The target is a cupin domain-containing protein.

Target sequence: MHITRLADAKPFDPPGHRGVGPVRLQGGETAPTEGITVALSHYLPGGQAEMAPQPAETVYVVVAGELVVISEGTEETLRLYDSAHFTAGTLRQVTNRTQLPASILVIRPTGG

Starting binder sequence: MREYVADIPEGTLIAKNREELEELARRLARLFKHGPKERATVIIRAKKLEDGSFRIHEIRVRVR

In silico complex, binder last:
């Protein structure tokens, strides 16, 4: 069992994101995993991930606020504990259109 | 030091008063701090309107 305390989780800076603060919970250098990575991303009001392909199979889980996801010609609002699955290469855009912060867990395979 | 910036299109976010701006700043500071020894500074750039409300055009969070 390996525990990552949030105070020790390492932030990272993914390209194509503005107003988004992600930290690595599991699957980084300090918490290596065999098959699963987990990040926690916070979105400022107006924070956005640009329309871009998912680098690997991806699951989002909303854990605070709400986010708008645009993918495959469809726009969906995800609220607390809603989740979304994406195959690798699926284009998506994410935005926080609210006046409150929002947060998601991002779950991907290691090594993609 | 980490910094997060969101630019807000004109007219899409309105705070009713200064208290709403201050509450937003407190929520963002709490959320983006990852431990008791980190400090967060939140900068909200807004235009005060004639009715006393605030049109927000940028939010910046700095964590050190």
């Amino acid at each position: 069992m390996h525990i990552t305390r949030l105070a020790d989780a390492k932030p990272f800076d993914p390209p194509g994101h503005r107003g988004v603060g992600p930290v690595r919970l599991q699957g980084g250098e300090t918490a290596p995993t065999e098959g699963i990575t987990v990040a926690l991303s916070h979105y400022l009001p107006g924070g956005q991930a640009e329309m871009a392909p998912q680098p690997a199979e991806t699951v989002y889980v909303v854990v605070a606020g709400e986010l708008v996801v645009i993918s495959e010609g469809t726009e969906e609002t995800l609220r607390l504990y809603d989740s979304a699955h994406f195959t690798a290469g699926t284009l998506r855009q994410v935005t926080n259109r609210t006046q409150l912060p929002a947060s998601i867990l991002v779950i991907r395979p290691t090594g993609g | 030091m980490r910094e997060y910036v969101a630019d807000i299109p004109e007219g899409t976010l309105i705070a009713k008063n200064r208290e709403e701006l201050e509450e937003l700043a407190r929520r963002l500071a709490r959320l983006f701090k990852h431990g008791p020894k980190e400090r967060a500074t939140v900068i909200i750039r807004a235009k005060k309107l004639e009715d006393g409300s605030f049109r927000i055009h940028e939010i910046r969070v700095r964590v050190r």

Every structure and binding outcome here is a computer prediction, not a measurement.

Problem: The binder's Ile14 hydrogen-bonds to target Gln99 through its backbone, Leu24 grazes target Pro45, Gln99 and Pro101, and Leu28 rests on target Leu44 and Pro101. What is the predicted consequence of Ile14→Glu, Leu24→Tyr and Leu28→Met?

Solution: Reduced predicted binding, with no reliable pose. Tyrosine may crowd the target's prolines, but the three effects cannot be separated. The starting design stays.

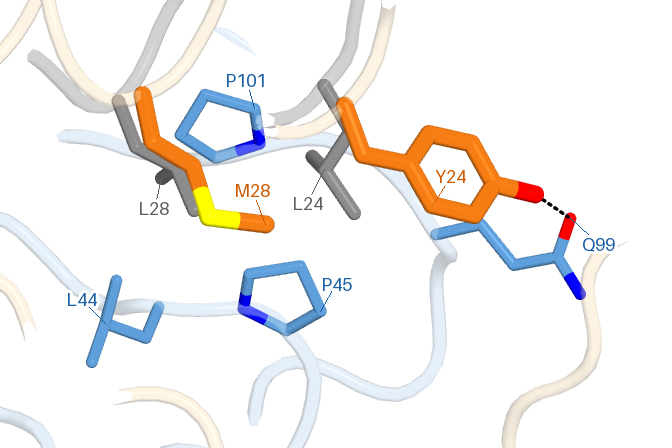
Leu28→Met and Leu24→Tyr near target Leu44, Pro45, Gln99 and Pro101, with old side chains gray, new ones orange and target residues blue. These views use one predicted model apiece and draw its polar contacts as dashes; the text follows the consensus of the predictions, so the two can differ.

Problem: Binder Ala6 lies against target Leu44 and Gly46, and Leu28 against target Leu44 and Pro101. Do Ala6→Val and Leu28→Trp hurt predicted binding?

Solution: Yes, they hurt, and the binder's placement becomes uncertain. Both add bulk around target Leu44, where room may be limited.

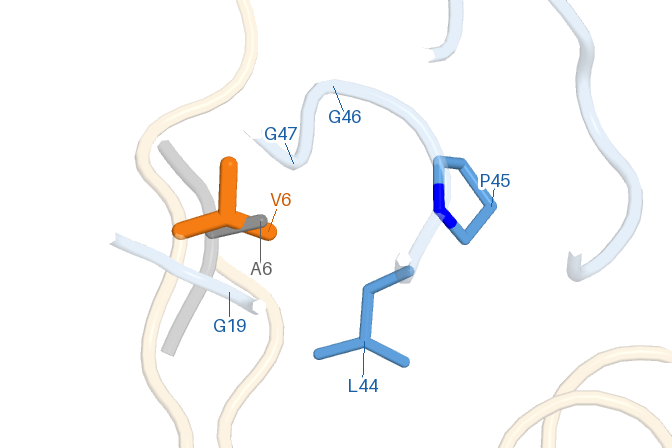
Ala6→Val beside target Leu44, Pro45 and Gly46.

Problem: In the binder's first strand, Tyr4 covers target Val20 and Gly21, while Val5 pairs backbone to backbone with target Gly19. Do Tyr4→Asp and Val5→Ile improve predicted binding?

Solution: No, a predicted regression, without a dependable pose. Isoleucine keeps the backbone groups needed for pairing, so the likelier cost is trading a broad ring for a short, charged side chain.

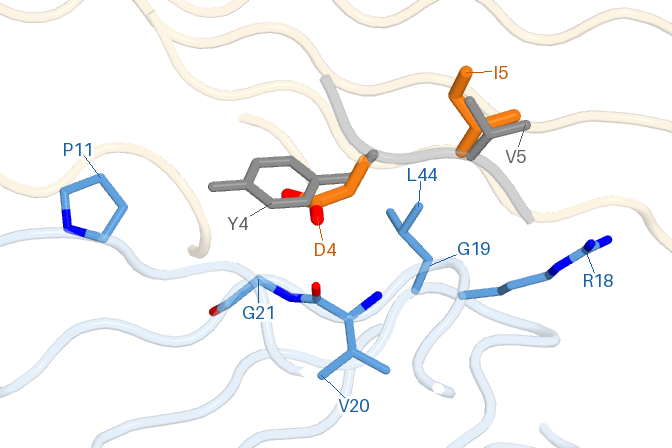
Tyr4→Asp and Val5→Ile near target Gly19, Val20 and Gly21.

Problem: Binder Ala6 meets target Leu44 and Gly46, Leu13 leans on target Gln99, and Arg27 brushes target Leu100. Do Ala6→Tyr, Leu13→Phe and Arg27→Gln make a better, worse or equivalent binder?

Solution: A much worse binder is predicted, and no convincing complex forms. A ring may not fit where alanine's methyl group approaches the target backbone, though the other substitutions could contribute.

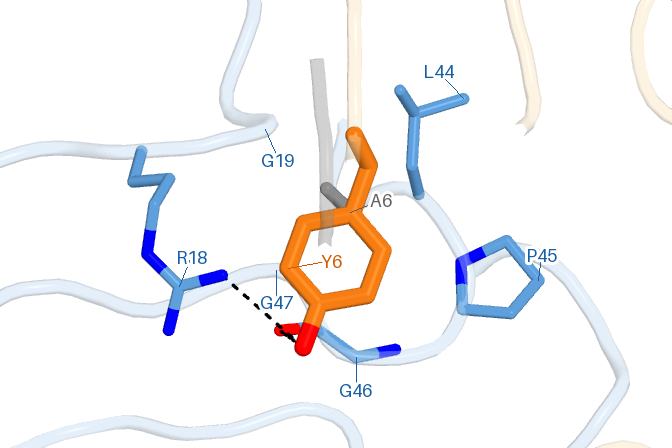
Ala6→Tyr beside target Gly19, Leu44 and Gly46.

Problem: Binder Leu24 skims target Pro45, Gln99 and Pro101. Leu28 and Ile59 both touch target Leu44, and reach Pro101 and Pro45 respectively. What's the verdict on Leu24→Met, Leu28→Arg and Ile59→Leu?

Solution: Unfavorable: far weaker predicted binding, with no settled pose. Arginine brings a long, charged side chain to a nonpolar patch, plausibly the most disruptive of the three changes.

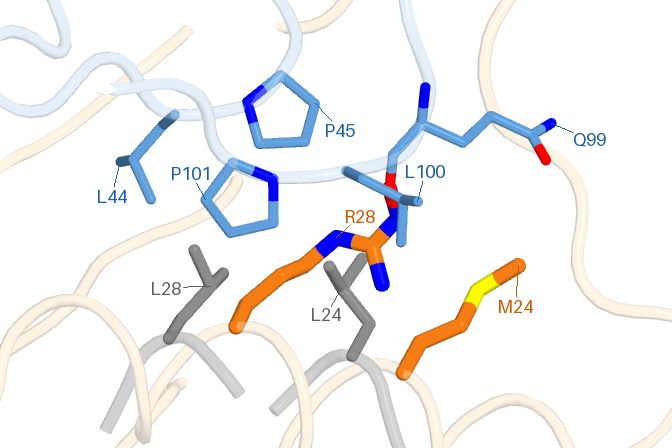
Leu28→Arg and Leu24→Met facing target Leu44, Pro45 and Pro101.

Problem: Binder Tyr4 sits on target Val20 and Gly21, and the Ile14 backbone bonds to target Gln99. How do Tyr4→Trp and Ile14→Glu affect binding?

Solution: Predicted binding is reduced and the pose is unresolved. Tryptophan may be too wide, but Glu14 now appears in two weaker variants, so its charge is also suspect.

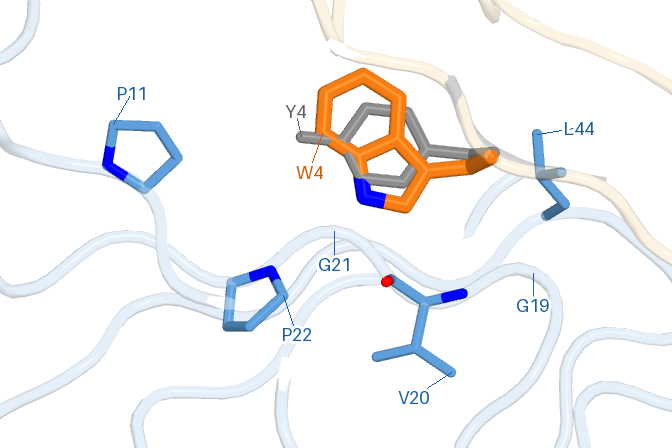
Tyr4→Trp over target Val20 and Gly21.

Problem: Binder Arg2 contacts target Pro11, Tyr4 contacts target Val20 and Gly21, and Leu13 contacts target Gln99. Do Arg2→Glu, Tyr4→Phe and Leu13→Ile hurt?

Solution: Yes, predicted binding suffers, and no trustworthy pose emerges. The variant reverses a charge, removes a hydroxyl and moves a side-chain branch, and the contacts do not reveal which matters.

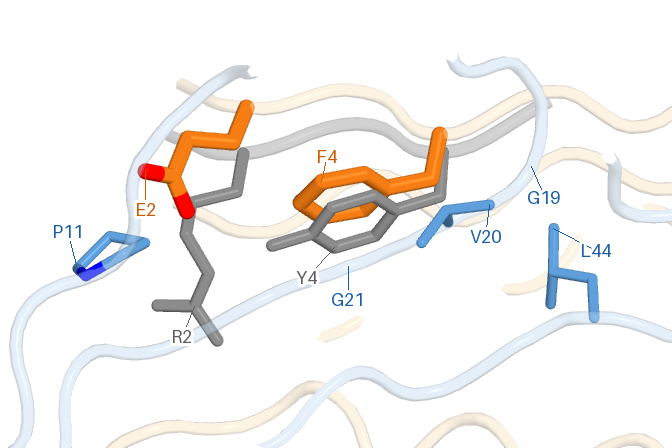
Tyr4→Phe and Arg2→Glu near target Pro11, Val20 and Gly21.

Problem: Binder Ala6 nestles against target Leu44 and Gly46, Asp7 forms a salt bridge with target Arg18, and Arg27 just reaches target Leu100. Are Ala6→Leu, Asp7→Ser and Arg27→Met an improvement?

Solution: No, a large predicted regression, leaving the binder without a clear position. Serine cannot supply the salt bridge's negative charge, and leucine may again overfill position 6.

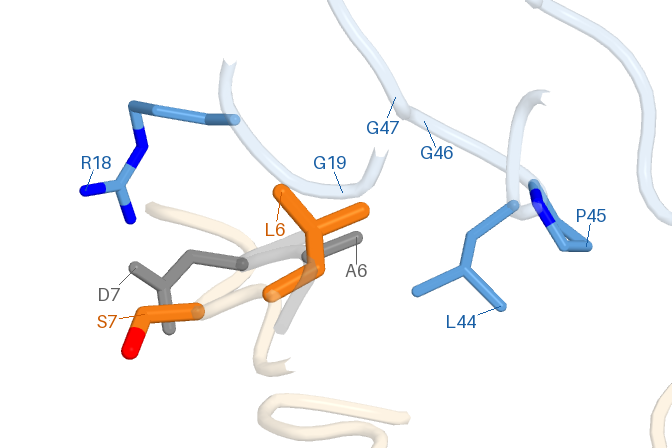
Ala6→Leu and Asp7→Ser near target Arg18, Leu44 and Gly46.

Problem: Binder Asp7 pairs with target Arg18, His34 rests on target Val23, and Val61 lightly touches target Leu44. With Asp7→Tyr, His34→Leu and Val61→Lys, is the binder better, worse or equivalent?

Solution: Much worse by prediction, with no credible pose. The variant removes the acid facing Arg18, strips position 34 of its polar groups and puts a charge near Leu44. Any of these could be costly.

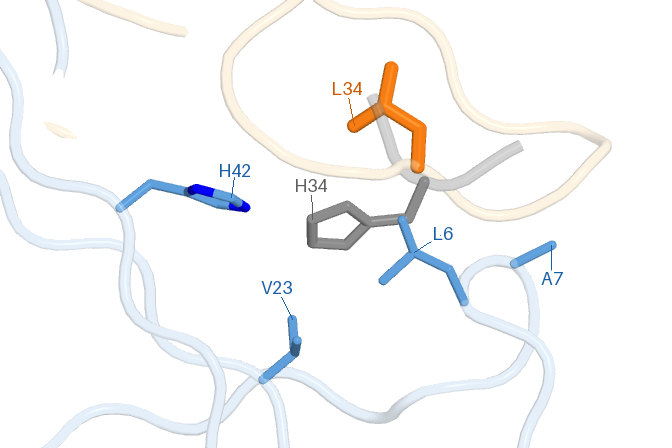
His34→Leu laid onto the earlier design's pose, near target Leu6, Ala7, Val23 and His42.

Problem: The backbone of binder Ile14 bonds to target Gln99, and His34, in a loop, touches target Val23. What's the verdict on Ile14→Asn and His34→Gln?

Solution: Favorable: stronger predicted binding. Asn14 keeps the backbone bond. Gln34 retains the Val23 contact, reaches target Pro11 and hydrogen-bonds to the backbone of target Leu6 and Ala9. Its flexible amide suits exposed backbone groups and probably explains the gain, although it is not tested alone. Both substitutions carry forward into the best design so far.

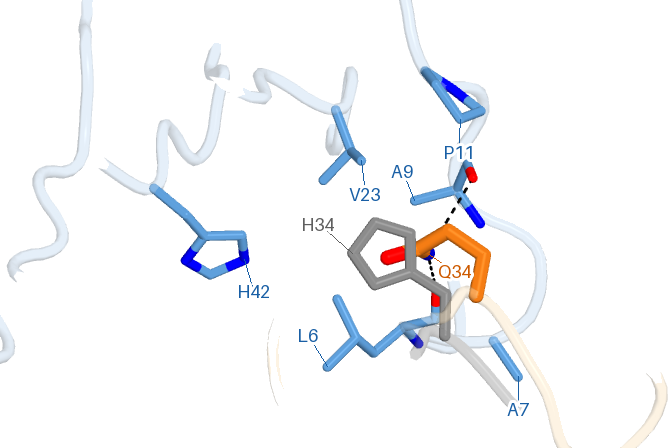
His34→Gln among target Leu6, Ala9, Pro11 and Val23.

Problem: Binder Asn14 holds the backbone bond to target Gln99, while Arg27 only grazes target Leu100. What follows from Asn14→Ile and Arg27→Glu?

Solution: Enhanced predicted binding, and both are kept. The restored Ile14 has only faint contact with Gln99, while Glu27 settles against target Pro101. Binder Leu13 gains target Thr98 and binder Gly35 bonds to the backbone of target Ala7, though Gln34 loses both its hydrogen bonds. Asn14 is evidently dispensable. Glutamate's nonpolar stem may fit the proline well, and no salt bridge appears to explain the gain.

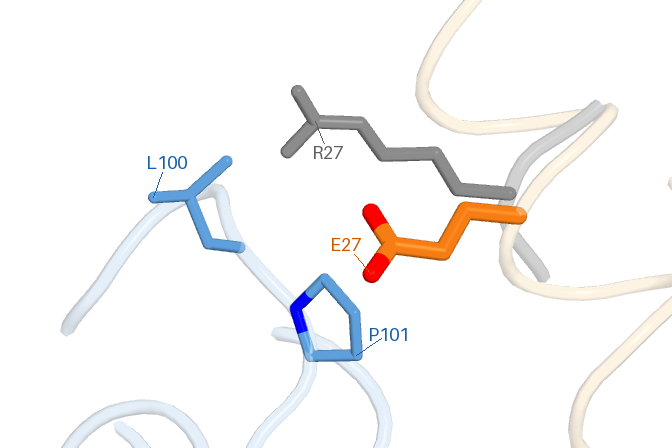
Arg27→Glu beside target Leu100 and Pro101.

Problem: Binder Ala15 and Glu23 make no lasting target contact, whereas Leu28 lies on target Leu44, Pro45 and Pro101. Do Ala15→Leu, Glu23→Leu and Leu28→Ala hurt?

Solution: No, they are predicted to help, and all three enter the best design so far. Leu15 meets target Gln99 and Leu23 meets target Leu100, while Ala28 only brushes Leu44 and Pro101. Binder Glu20 now hydrogen-bonds to Gln99, Leu24 presses on Pro101, and Gln34 regains its bond to target Leu6. Binder Leu13 loses target Pro45 and Thr98, and Gly35 loses its bond.

The new leucines extend the nonpolar contact, and a smaller residue 28 may let the helix settle closer. That would fit the weaker variants carrying methionine, tryptophan or arginine there.

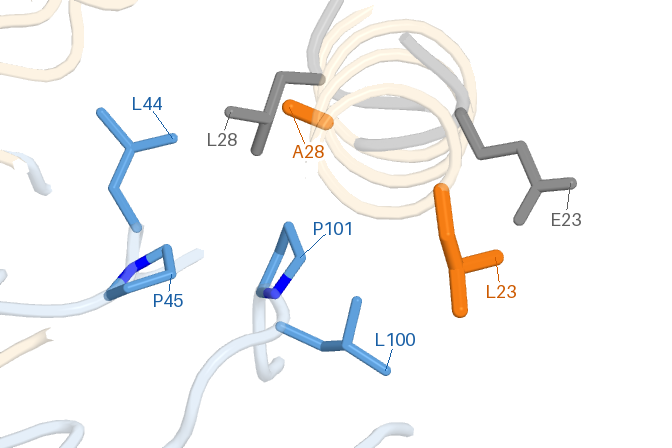
Leu28→Ala and Glu23→Leu facing target Leu44, Leu100 and Pro101.

Problem: Binder Leu31 touches target His42 and Pro101 and bonds to His42 through its backbone. Phe32 covers target Gly21, His42 and Leu44. Do Leu31→Ile and Phe32→Tyr represent an improvement?

Solution: No, a large predicted regression. Ile31 keeps its packing but loses the hydrogen bond. Tyr32 bonds to the backbone of target Gly19, His42 and Leu44 but leaves Gly21, and binder Leu24 slips off Pro101. The added hydroxyl or isoleucine's branch near the backbone may shift the helix, and the extra hydrogen bonds do not compensate.

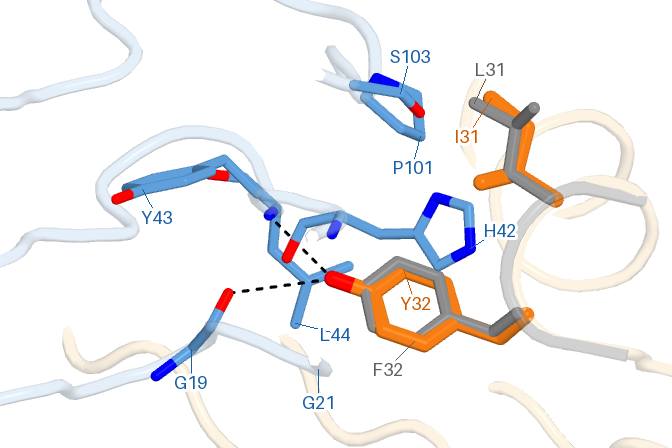
Phe32→Tyr and Leu31→Ile near target Gly19, Gly21, His42, Leu44 and Pro101.

Problem: Binder Ile8 skims target Pro45 and Gly46, and Leu24 now fits against target Pro45, Leu100 and Pro101. Is the Ile8→Met, Leu24→Tyr variant better, worse or equivalent?

Solution: A far worse binder is predicted, with no reliable placement. This is the second weaker variant containing Tyr24, suggesting that the ring is too large here, although Met8 may share the blame.

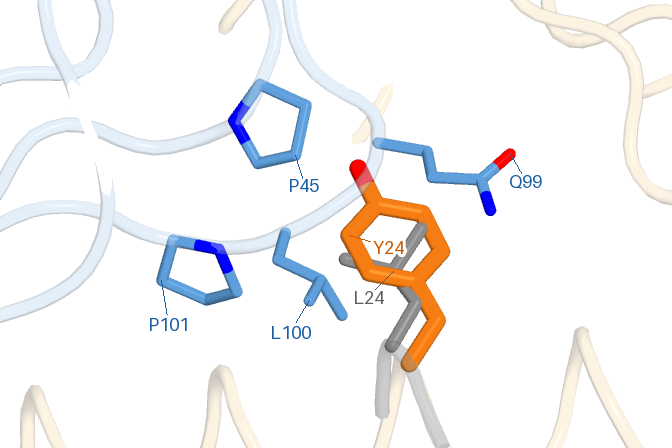
Leu24→Tyr among target Pro45, Leu100 and Pro101.

Problem: Binder Ala6 sits against target Leu44 and Gly46, and Glu20 hydrogen-bonds to target Gln99. What's the verdict on Ala6→Asn and Glu20→Asn?

Solution: Unfavorable: much weaker predicted binding. Asn6 bonds to target Arg18 and the backbone of Pro45 and Gly46, and touches Gly19 and Leu44. However, the shorter Asn20 loses the Gln99 bond, binder Tyr4 leaves target Val20, and binder Val61 leaves Leu44. A larger residue 6 may displace the binder's strands, consistent with the valine, tyrosine and leucine variants.

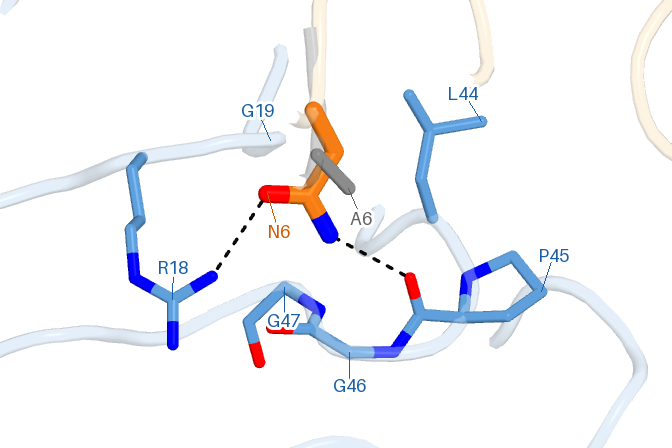
Ala6→Asn among target Arg18, Gly19, Leu44, Pro45 and Gly46.

Problem: Binder Leu13 leans on target Gln99, Glu27 on target Pro101, and Ile59 on target Leu44 and Pro45. What is the consequence of Leu13→Ile, Glu27→Asp and Ile59→Pro?

Solution: Sharply reduced predicted binding, without a dependable pose. Proline lacks a backbone NH and may disrupt the strand holding residue 59, while aspartate offers less reach toward Pro101.

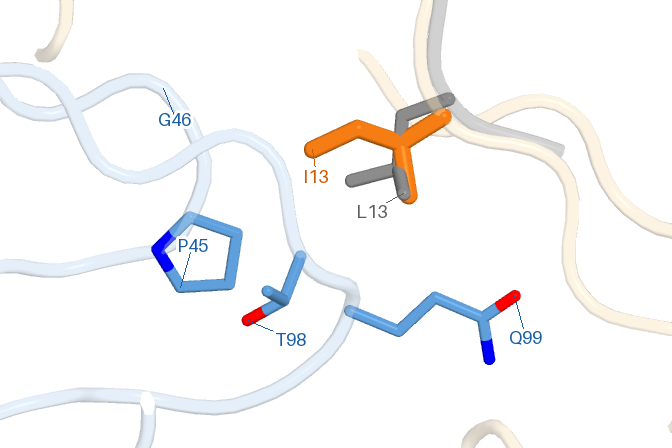
Leu13→Ile laid onto the earlier design's pose, near target Pro45, Thr98 and Gln99.

The best design overall carries Ala15→Leu, Glu23→Leu, Arg27→Glu, Leu28→Ala and His34→Gln. It is predicted to bind far better than the starting design, with a confidently modelled interface.

Final binder sequence: MREYVADIPEGTLILKNREELELLAREAARLFKQGPKERATVIIRAKKLEDGSFRIHEIRVRVR

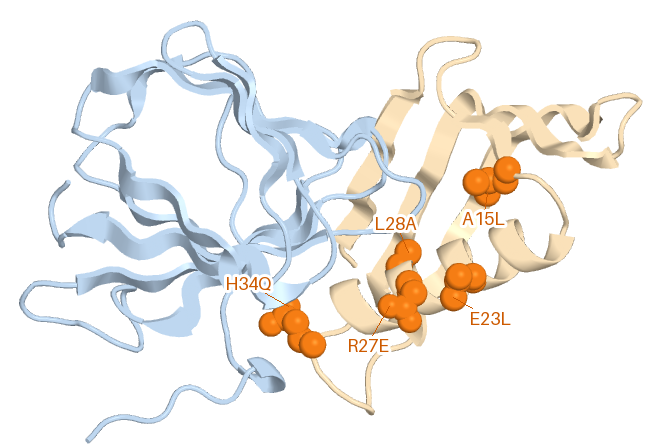
The whole final complex, with the target pale blue, the binder pale orange and side chains that differ from the start as orange spheres.

The predictions favor close nonpolar packing around target Leu44, Pro45, Leu100 and Pro101. Binder Leu23, Leu24, Leu31, Phe32, Ile59 and Val61 supply it, with Glu27 against Pro101 and a small alanine at 28. The binder's first strand follows the target with Arg2 on Pro11, Tyr4 on Val20 and Gly21, the Val5 backbone paired with Gly19, and little Ala6 against Leu44 and Gly46. Target Gln99 is met by binder Leu13, Leu15 and a hydrogen bond from Glu20. At binder position 34, glutamine is favored, bonding to the backbone of target Leu6, Ala7 and Ala9.

The predictions discourage enlarging binder positions 6, 24 or 28, adding charged side chains against target Leu44, placing proline at 59, and gaining hydrogen bonds at the expense of existing packing. Because every variant combines substitutions, these preferences are inferences from patterns rather than isolated effects.